The target is a bacterial DUF4148 domain-containing protein, or possibly one domain of it, with this sequence: MGLVLATLMITTAGIAAANTATPRVHRRAVNQHARIHQGVRSGRLTPGETARLRMGQHHVHAMAHRAKADGVVTPRERARLWHAQNRQSRHIYRLKHNARRA

The binder is a nanobody, which starts as: QVQLVESGGGLVQAGGSLRLSCVVSGSISSDYFVGWYRQAPGKQRELVAAIDGSSYTMYVDSVKGRFTISKDNAKKTVYLQMNSLKPEDTADYFCNLGRLDGRGLDVWGQGTQVTVSS

Structure prediction before any mutation:
Amino acid sequence: MGLVLATLMITTAGIAAANTATPRVHRRAVNQHARIHQGVRSGRLTPGETARLRMGQHHVHAMAHRAKADGVVTPRERARLWHAQNRQSRHIYRLKHNARRA
Amino acid sequence: QVQLVESGGGLVQAGGSLRLSCVVSGSISSDYFVGWYRQAPGKQRELVAAIDGSSYTMYVDSVKGRFTISKDNAKKTVYLQMNSLKPEDTADYFCNLGRLDGRGLDVWGQGTQVTVSS
């Protein structure tokens, strides 16, 4: 009883710790920040477009922070973060490649 | 059809305050972006402050601590409270409505003049 419970508790704690890590989300956020910064330096992004994209980066960050607050990032939360970052990637591309002028 | 009407501009002494209003008429999406821009004679229109549908705000460095953007969803109005005004804040001020994702065409108001004298 005690050894099996101790093993299960250790396994559960290890699974919970692994389930809070979001290295892919972090890596994508860094890459997206760099893509936005490149758009600013190159003049492809107007100040208004840059503000929109930075707001989007903040929203993904806030979503990830809320997901981690429970101590476990669930598969559903990971899917939501995945889709949110996909949307953000499309927004970055769209705003860097439109004809809009400031 | 969406329209924006700015108001609240005028002449004010340096150090004074004004509150600008941008009233939105028509239907807007929940993922909206509203920016206040300004344009001084001979200069390009520049972003001043922005707010989105989640009430997250951004400011350019030159106005941080002096200007506050806010909204009233019931009145469909976005405000720019401008405190500690300086002569370099003199410009035509415009509000701009678009989508946060940048799809579709942005809507612009006709502007309201702010003149700060010293």
């Amino acid at each position: 009883m005690g050894l099996v419970l101790a093993t299960l508790m250790i396994t559960t704690a290890g699974i919970a710790a692994a389930n809070t890590a979001t290295p892919r989300v972090h890596r994508r956020a860094v890459n997206q920040h760099a893509r936005i910064h490149q758009g600013v330096r190159s003049g492809r992004l107007t100040p208004g477009e840059t503000a929109r994209l930075r707001m989007g980066q903040h929203h993904v960050h806030a979503m990830a922070h809320r997901a981690k607050a429970d101590g476990v990032v669930t598969p559903r939360e990971r899917a939501r973060l995945w889709h949110a970052q996909n949307r953000q990637s499309r927004h970055i591309y769209r705003l860097k490649h439109n004809a809009r002028r400031a | 059809q969406v329209q924006l009407v700015e108001s609240g501009g005028g002449l004010v002494q340096a150090g004074g305050s004004l509150r600008l209003s941008c009233v939105v008429s028509g239907s807007i999406s929940s993922d909206y972006f509203v920016g206040w821009y300004r344009q001084a004679p001979g200069k390009q229109r520049e972003l001043v402050a922005a707010i989105d549908g989640s009430s997250y705000t951004m400011y350019v460095d030159s106005v941080k601590g002096r200007f506050t953007i806010s909204k009233d969803n019931a009145k469909k109005t976005v405000y720019l409270q401008m405190n500690s005004l300086k002569p370099e804040d003199t410009a035509d001020y415009f509000c701009n409505l678009g989508r946060l994702d940048g799809r579709g065409l942005d809507v612009w108001g006709q502007g309201t003049q702010v003149t700060v004298s010293s």

Residues are numbered sequentially along each chain, not by an antibody scheme. The site is mostly helical, spanning target Pro47 to Val60 and Ala84 to Arg94, with loop residues such as Arg100. Nothing here is measured in a lab: every structure and outcome is a computed prediction. Each design adds paired mutations to the best so far, called the working design, so neither mutation alone can take the credit or blame.

Does Phe33His+Asp101Tyr confer improved recognition of the target? No, predicted recognition worsens. In CDR1, Phe33 rests against target Ala51, Arg52 and Met55; histidine hydrogen-bonds to Arg52 but leaves Ala51. In CDR3, Asp101 touches target His91 and makes a backbone hydrogen bond with Arg94, whereas tyrosine reaches His59, Arg87 and Gln88. It bonds to His59 while binder Asp52 stops doing so, so the new contacts may merely displace useful ones.

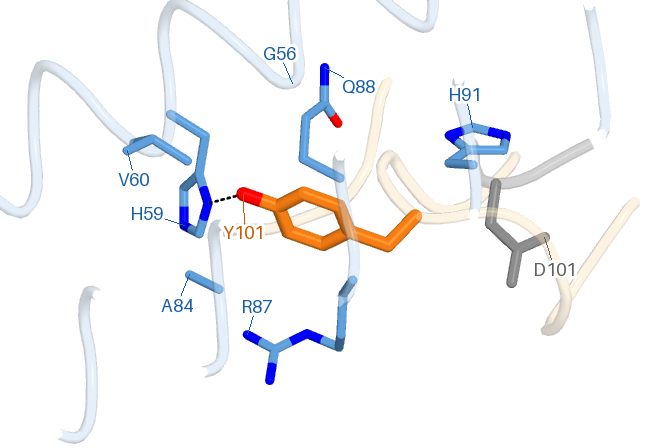
Asp101Tyr, with the old side chain gray, the new one orange, and target residues including His59, Arg87 and Gln88 blue. The close-ups each come from a single predicted structure, whose polar contacts are dashed; some don't hold up in repeat predictions, and the text doesn't count them.

How would Tyr56Phe+Arg99Gly change the interaction with the target? It is predicted to weaken it. Without its hydroxyl, CDR2 residue 56 keeps target Met55 and His58 but loses His59. Glycine gives up the backbone hydrogen bond between CDR3's Arg99 and target Arg52, and the pose shifts, perhaps because the loop is looser.

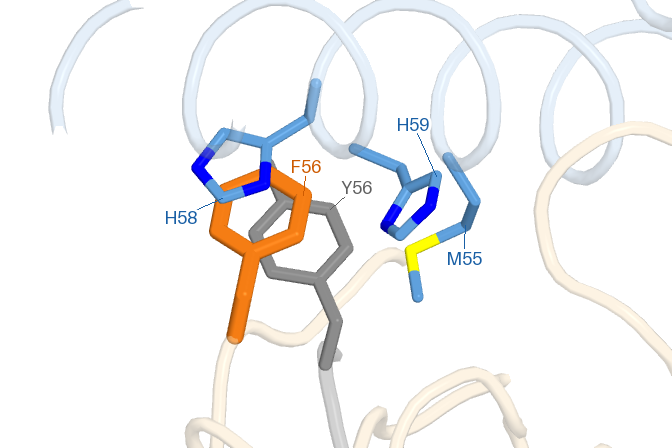
Tyr56Phe beside target Met55, His58 and His59.

Is Phe33Leu+Asp106Ser a gain-of-affinity change? No, predicted affinity falls sharply. It removes both the ring lying on target Arg52 and Met55 and the salt bridge from CDR3's Asp106 to Arg52. The binder cannot be placed reliably, possibly because that arginine loses two partners together.

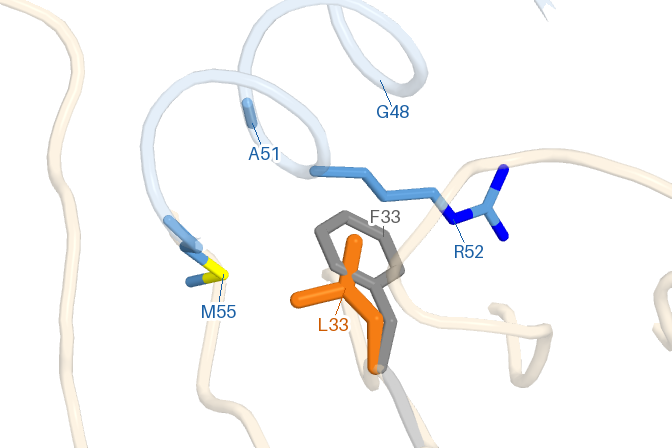
Phe33Leu laid onto the earlier pose, with target Ala51, Arg52 and Met55.

Does the Asp52Tyr+Asp101Asn variant lose affinity for the target? Yes, a large loss is predicted. CDR2's Asp52, which touches target Met55 and bonds to His59, becomes a bulky ring, and binder residue 101 loses its charge near target Arg94. Crowding is plausible, but there is no dependable pose to check.

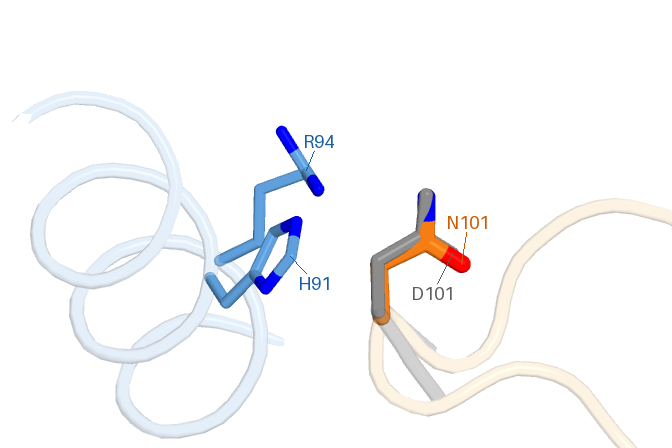
Asp101Asn with target His91 and Arg94.

Does Ser54Thr+Leu100Tyr improve recognition? No; predicted recognition is about the same. CDR2 residue 54 only grazes the target in either form. CDR3's Leu100 lies against target Arg52 and Met55, while tyrosine covers Met55, Gly56 and His59 and adds a backbone hydrogen bond with His91. The shifted pose costs binder Phe33 and Asp52 some contacts, so gains and losses may cancel.

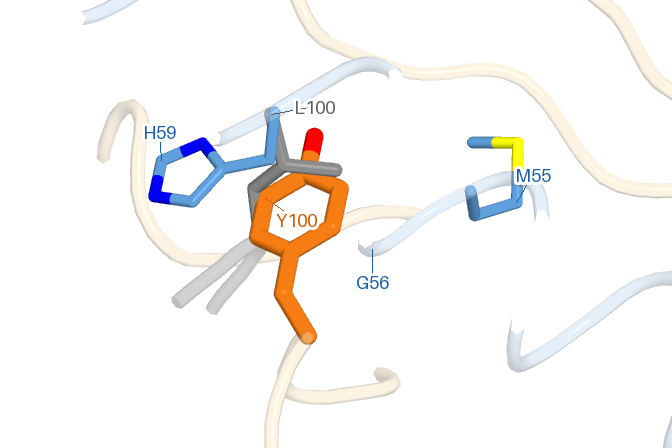
Leu100Tyr with target Met55, Gly56 and His59, the old binder laid onto the new pose.

How would Asp101Ser+Gly102Arg alter the interaction? It is expected to weaken it. The original CDR3 residues make backbone hydrogen bonds with target Arg94 and Arg100. In a shifted pose, their replacements merely brush the surface, both near target Arg87. An added positive charge probably suits this arginine-rich site poorly.

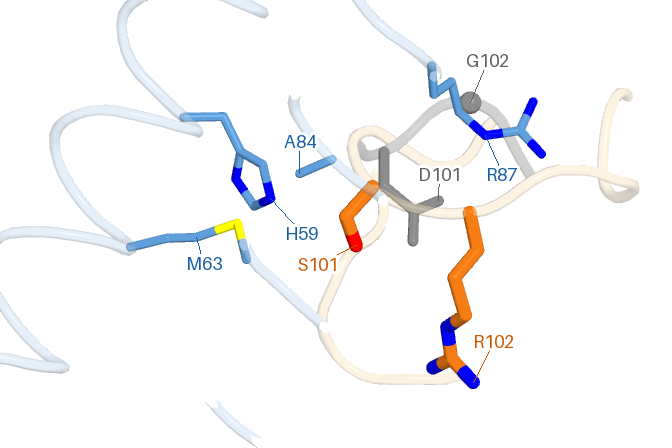
Asp101Ser+Gly102Arg with target His59, Ala84 and Arg87, the old binder laid onto the new pose.

Is Ser54Thr+Tyr56Glu an affinity-raising pair? No, modelled affinity drops steeply, and no convincing complex forms. Glutamate puts a charge where Tyr56 lies against target Met55, His58 and His59. Since Ser54Thr is tolerated alongside Leu100Tyr, losing that ring's packing is the likelier cause.

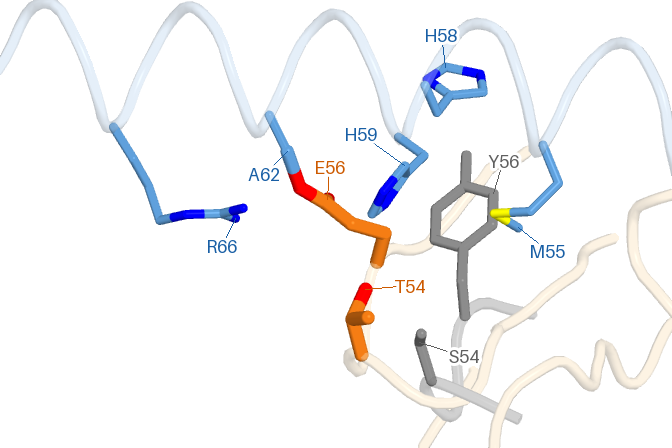
Ser54Thr+Tyr56Glu near target Met55, His58 and His59.

Does the Arg99Gly+Asp101Gly variant lose affinity? Yes, the predicted loss is severe, and its placement is uncertain. Both original residues make backbone hydrogen bonds, with target Arg52 and Arg94 respectively. Glycines could leave CDR3 too flexible to hold that shape.

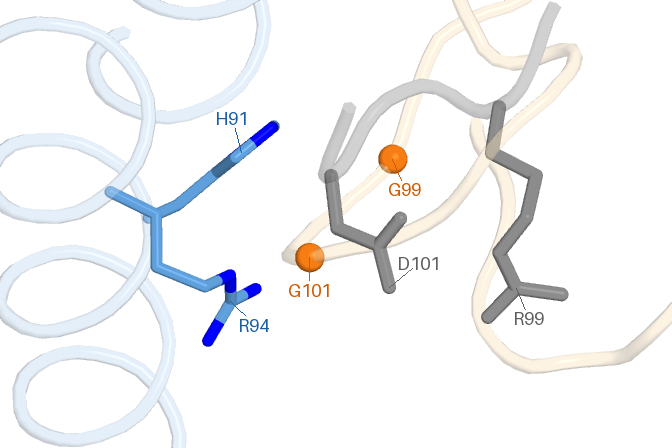
Arg99Gly+Asp101Gly with target His91 and Arg94.

Does Phe33Tyr+Asp106Gln confer better recognition? No, predicted recognition is far worse, with no trustworthy pose. Tyrosine adds a hydroxyl to the ring beside target Ala51 and Met55, and neutral glutamine cannot reproduce the salt bridge to target Arg52. As with Asp106Ser, the missing charge is a reasonable suspect.

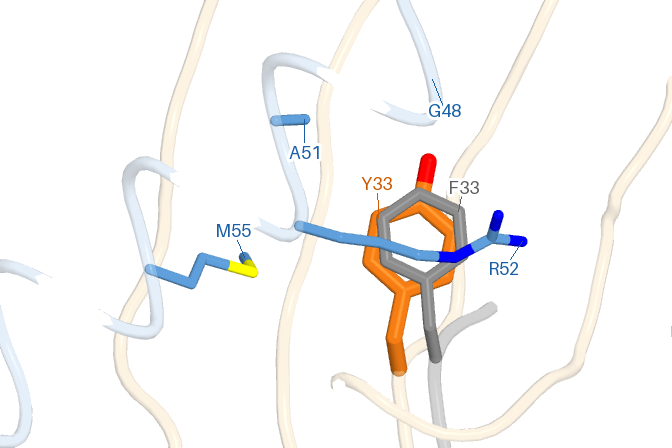
Phe33Tyr with target Ala51, Arg52 and Met55.

How would Arg99Met+Leu100Tyr affect the interaction? By prediction, it likely wouldn't change its strength. Met99 loses the backbone bond with target Arg52 and finds no lasting partner, while Tyr100 again covers target Met55, Gly56 and His59 in a shifted pose. Binder Arg99 thus seems dispensable, at least alongside this tyrosine. The starting nanobody remains the working design.

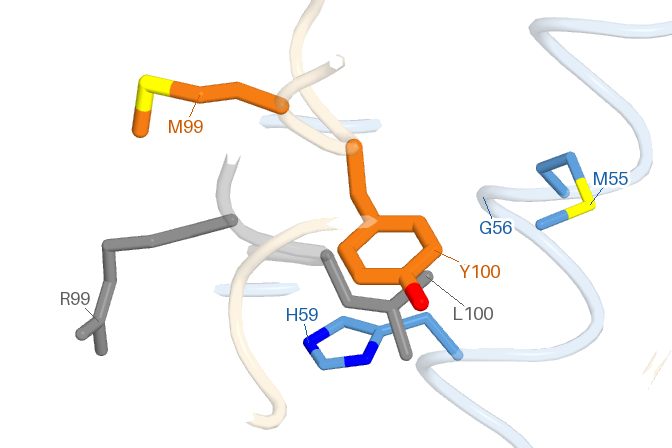
Arg99Met+Leu100Tyr with target Met55, Gly56 and His59, the old binder laid onto the new pose.

Is Met58Trp+Asp101Leu a gain-of-affinity change? Yes, predicted affinity improves, and this becomes the working design. Leu101 trades the aspartate's contacts with target His91 and Arg94 for a place among Gly56, His59, Val60, Ala84, Arg87 and Gln88. A branched, nonpolar side chain plausibly suits this patch, where both helical stretches offer hydrocarbon surface. In CDR2, Met58 touches target Ala51, Arg54 and Met55, but tryptophan keeps only Ala51. The pose shifts, and binder Asp31 gains a salt bridge to target Arg87.

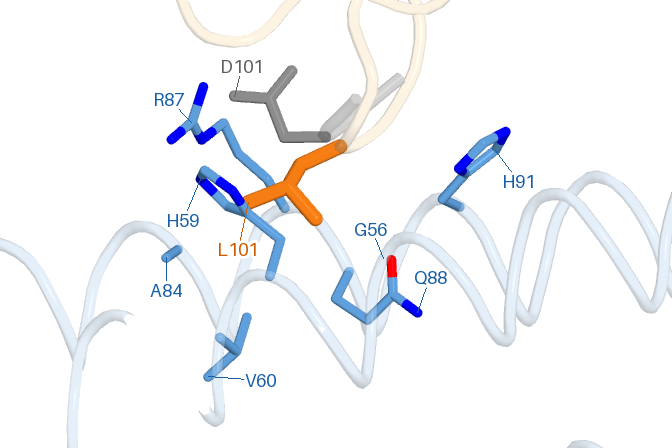
Asp101Leu with target His59, Val60, Ala84 and Gln88, the old binder laid onto the new pose.

Does the Phe33Val+Arg103Gln variant lose affinity? No, it gains predicted affinity and becomes the working design. Valine keeps the ring's contacts with target Arg52 and Met55, and its smaller size may be what lets framework Tyr37 hydrogen-bond to Arg52. In CDR3, Gln103 still lies against target Arg94 but no longer brings a like charge close, which probably relieves repulsion.

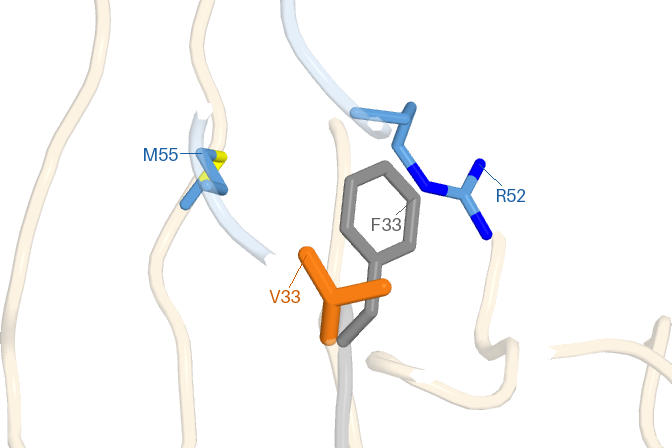
Phe33Val with target Arg52 and Met55.

Does Trp58Tyr+Gln103Trp improve recognition of the target? No, computed recognition worsens. Binder residue 58 touches target Ala51 and Met55 both before and after, and residue 103 stays on target Arg94. The bond from binder Tyr37 to target Arg52 disappears, but contacts at the mutated positions do not explain the decline.

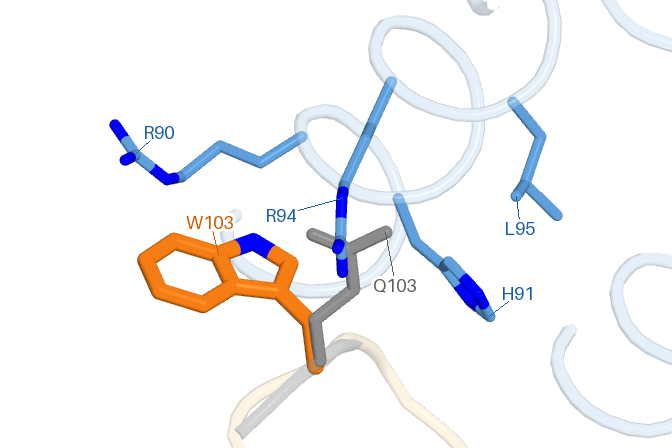
Gln103Trp with target Arg90, His91, Arg94 and Leu95.

How would Tyr56His+Leu101Gln change the interaction? It is predicted to weaken it greatly, leaving no reliable pose. Histidine offers a smaller, more polar ring to target Met55 and His58. Glutamine puts an amide where leucine meets target Val60 and Ala84, and burying it there may be costly.

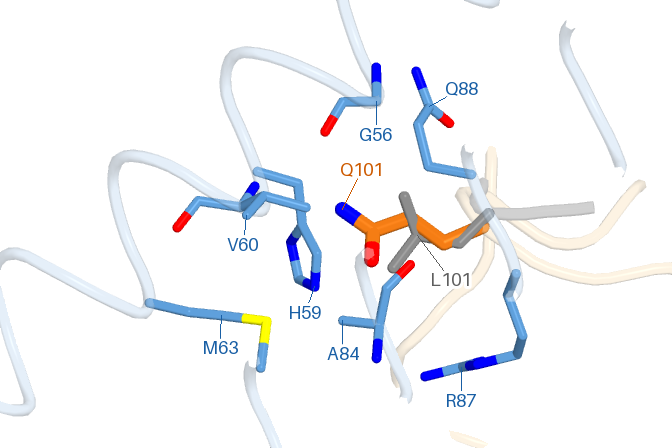
Leu101Gln laid onto the earlier pose, with target His59, Val60 and Ala84.

Is Tyr56Leu+Leu105Pro an affinity-raising pair? Yes, modelled affinity improves, and both mutations join the working design. Leu56 keeps the tyrosine's contacts with target Met55 and His58, so a ring is not essential. CDR3 residue 105 has no stable target contact in either form, though proline may stiffen the loop. Backbone hydrogen bonds appear from binder Gln44 to target Arg101 and from binder Gly102 to target Arg94. Binder Trp58 reaches target Pro47, while binder Asp31 loses its salt bridge.

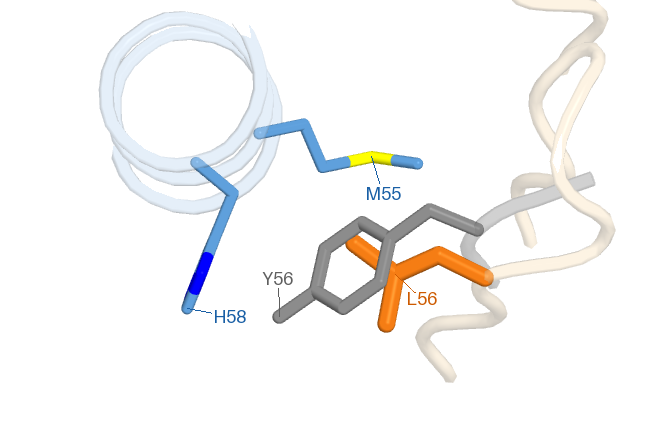
Tyr56Leu with target Met55 and His58.

Does the Asp52Met+Leu101Ser variant lose affinity? Yes, predicted affinity falls a long way, and the binder finds no clear position. Methionine replaces a short acid beside target Met55, and serine is probably too small and polar to fill leucine's place by target Val60 and Ala84.

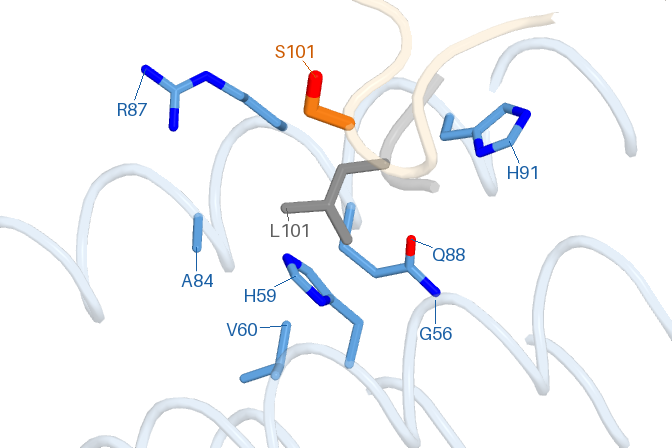
Leu101Ser laid onto the earlier pose, with target Val60, Ala84 and Gln88.

Does Leu56Ser+Gly98Tyr confer improved recognition? No, predicted recognition is much worse. Where leucine sits against target Met55 and His58, serine only skims Met55. In CDR3, Tyr98 presses on target Arg52, which glycine hardly reaches, and may crowd out binder Val33, which loses that contact. Binder Gln44 also loses its bond to target Arg101.

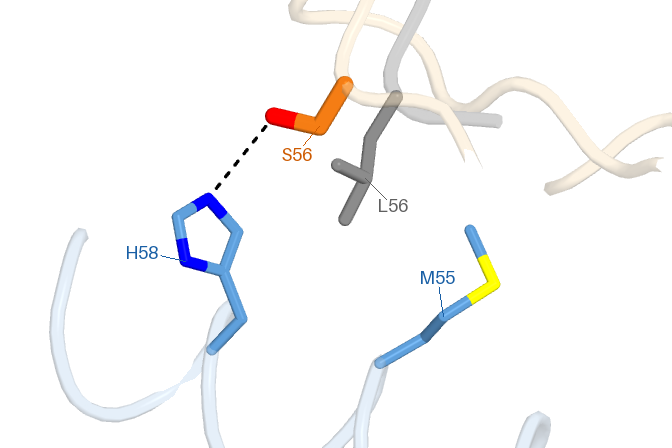
Leu56Ser with target Met55 and His58.

The best design overall carries Phe33Val+Tyr56Leu+Met58Trp+Asp101Leu+Arg103Gln+Leu105Pro. It is predicted to be far better than the start, with a confidently modelled interface, and its sequence is: QVQLVESGGGLVQAGGSLRLSCVVSGSISSDYVVGWYRQAPGKQRELVAAIDGSSLTWYVDSVKGRFTISKDNAKKTVYLQMNSLKPEDTADYFCNLGRLLGQGPDVWGQGTQVTVSS

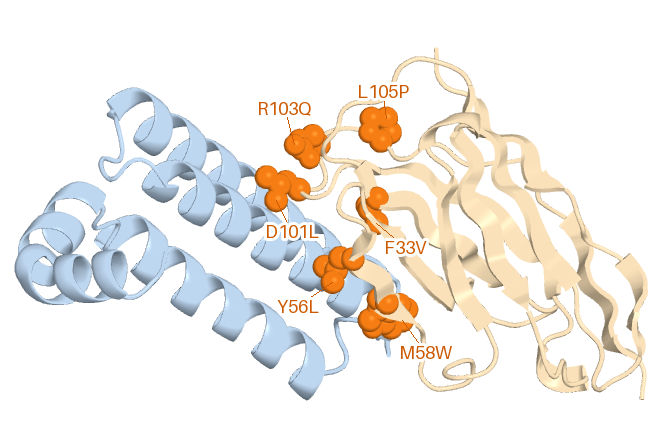
The whole final complex, with the target pale blue, the binder pale orange, and side chains that differ from the start as orange spheres.

Against this target, the predictions favor nonpolar packing along the helices, supported by polar partners for its arginines. Binder Leu101 fills the patch around target Val60 and Ala84. Binder Val33, Ala50, Asp52, Leu56 and Leu100 surround target Met55, and binder Trp58 covers target Pro47, Gly48 and Ala51. Target Arg52 takes a salt bridge from binder Asp106 and a hydrogen bond from binder Tyr37. The favored CDR3 also has neutral glutamine at 103, proline at 105, and Gly102 making backbone bonds with target His91 and Arg94.

Because the mutations come in pairs, what to avoid is an inference. The predictions disfavor binders with small or polar replacements for the leucines at 56 and 101, without the aspartate at 52 or 106, with glycine at 99, or with arginine at 102 or 103 facing the target's own positive charges.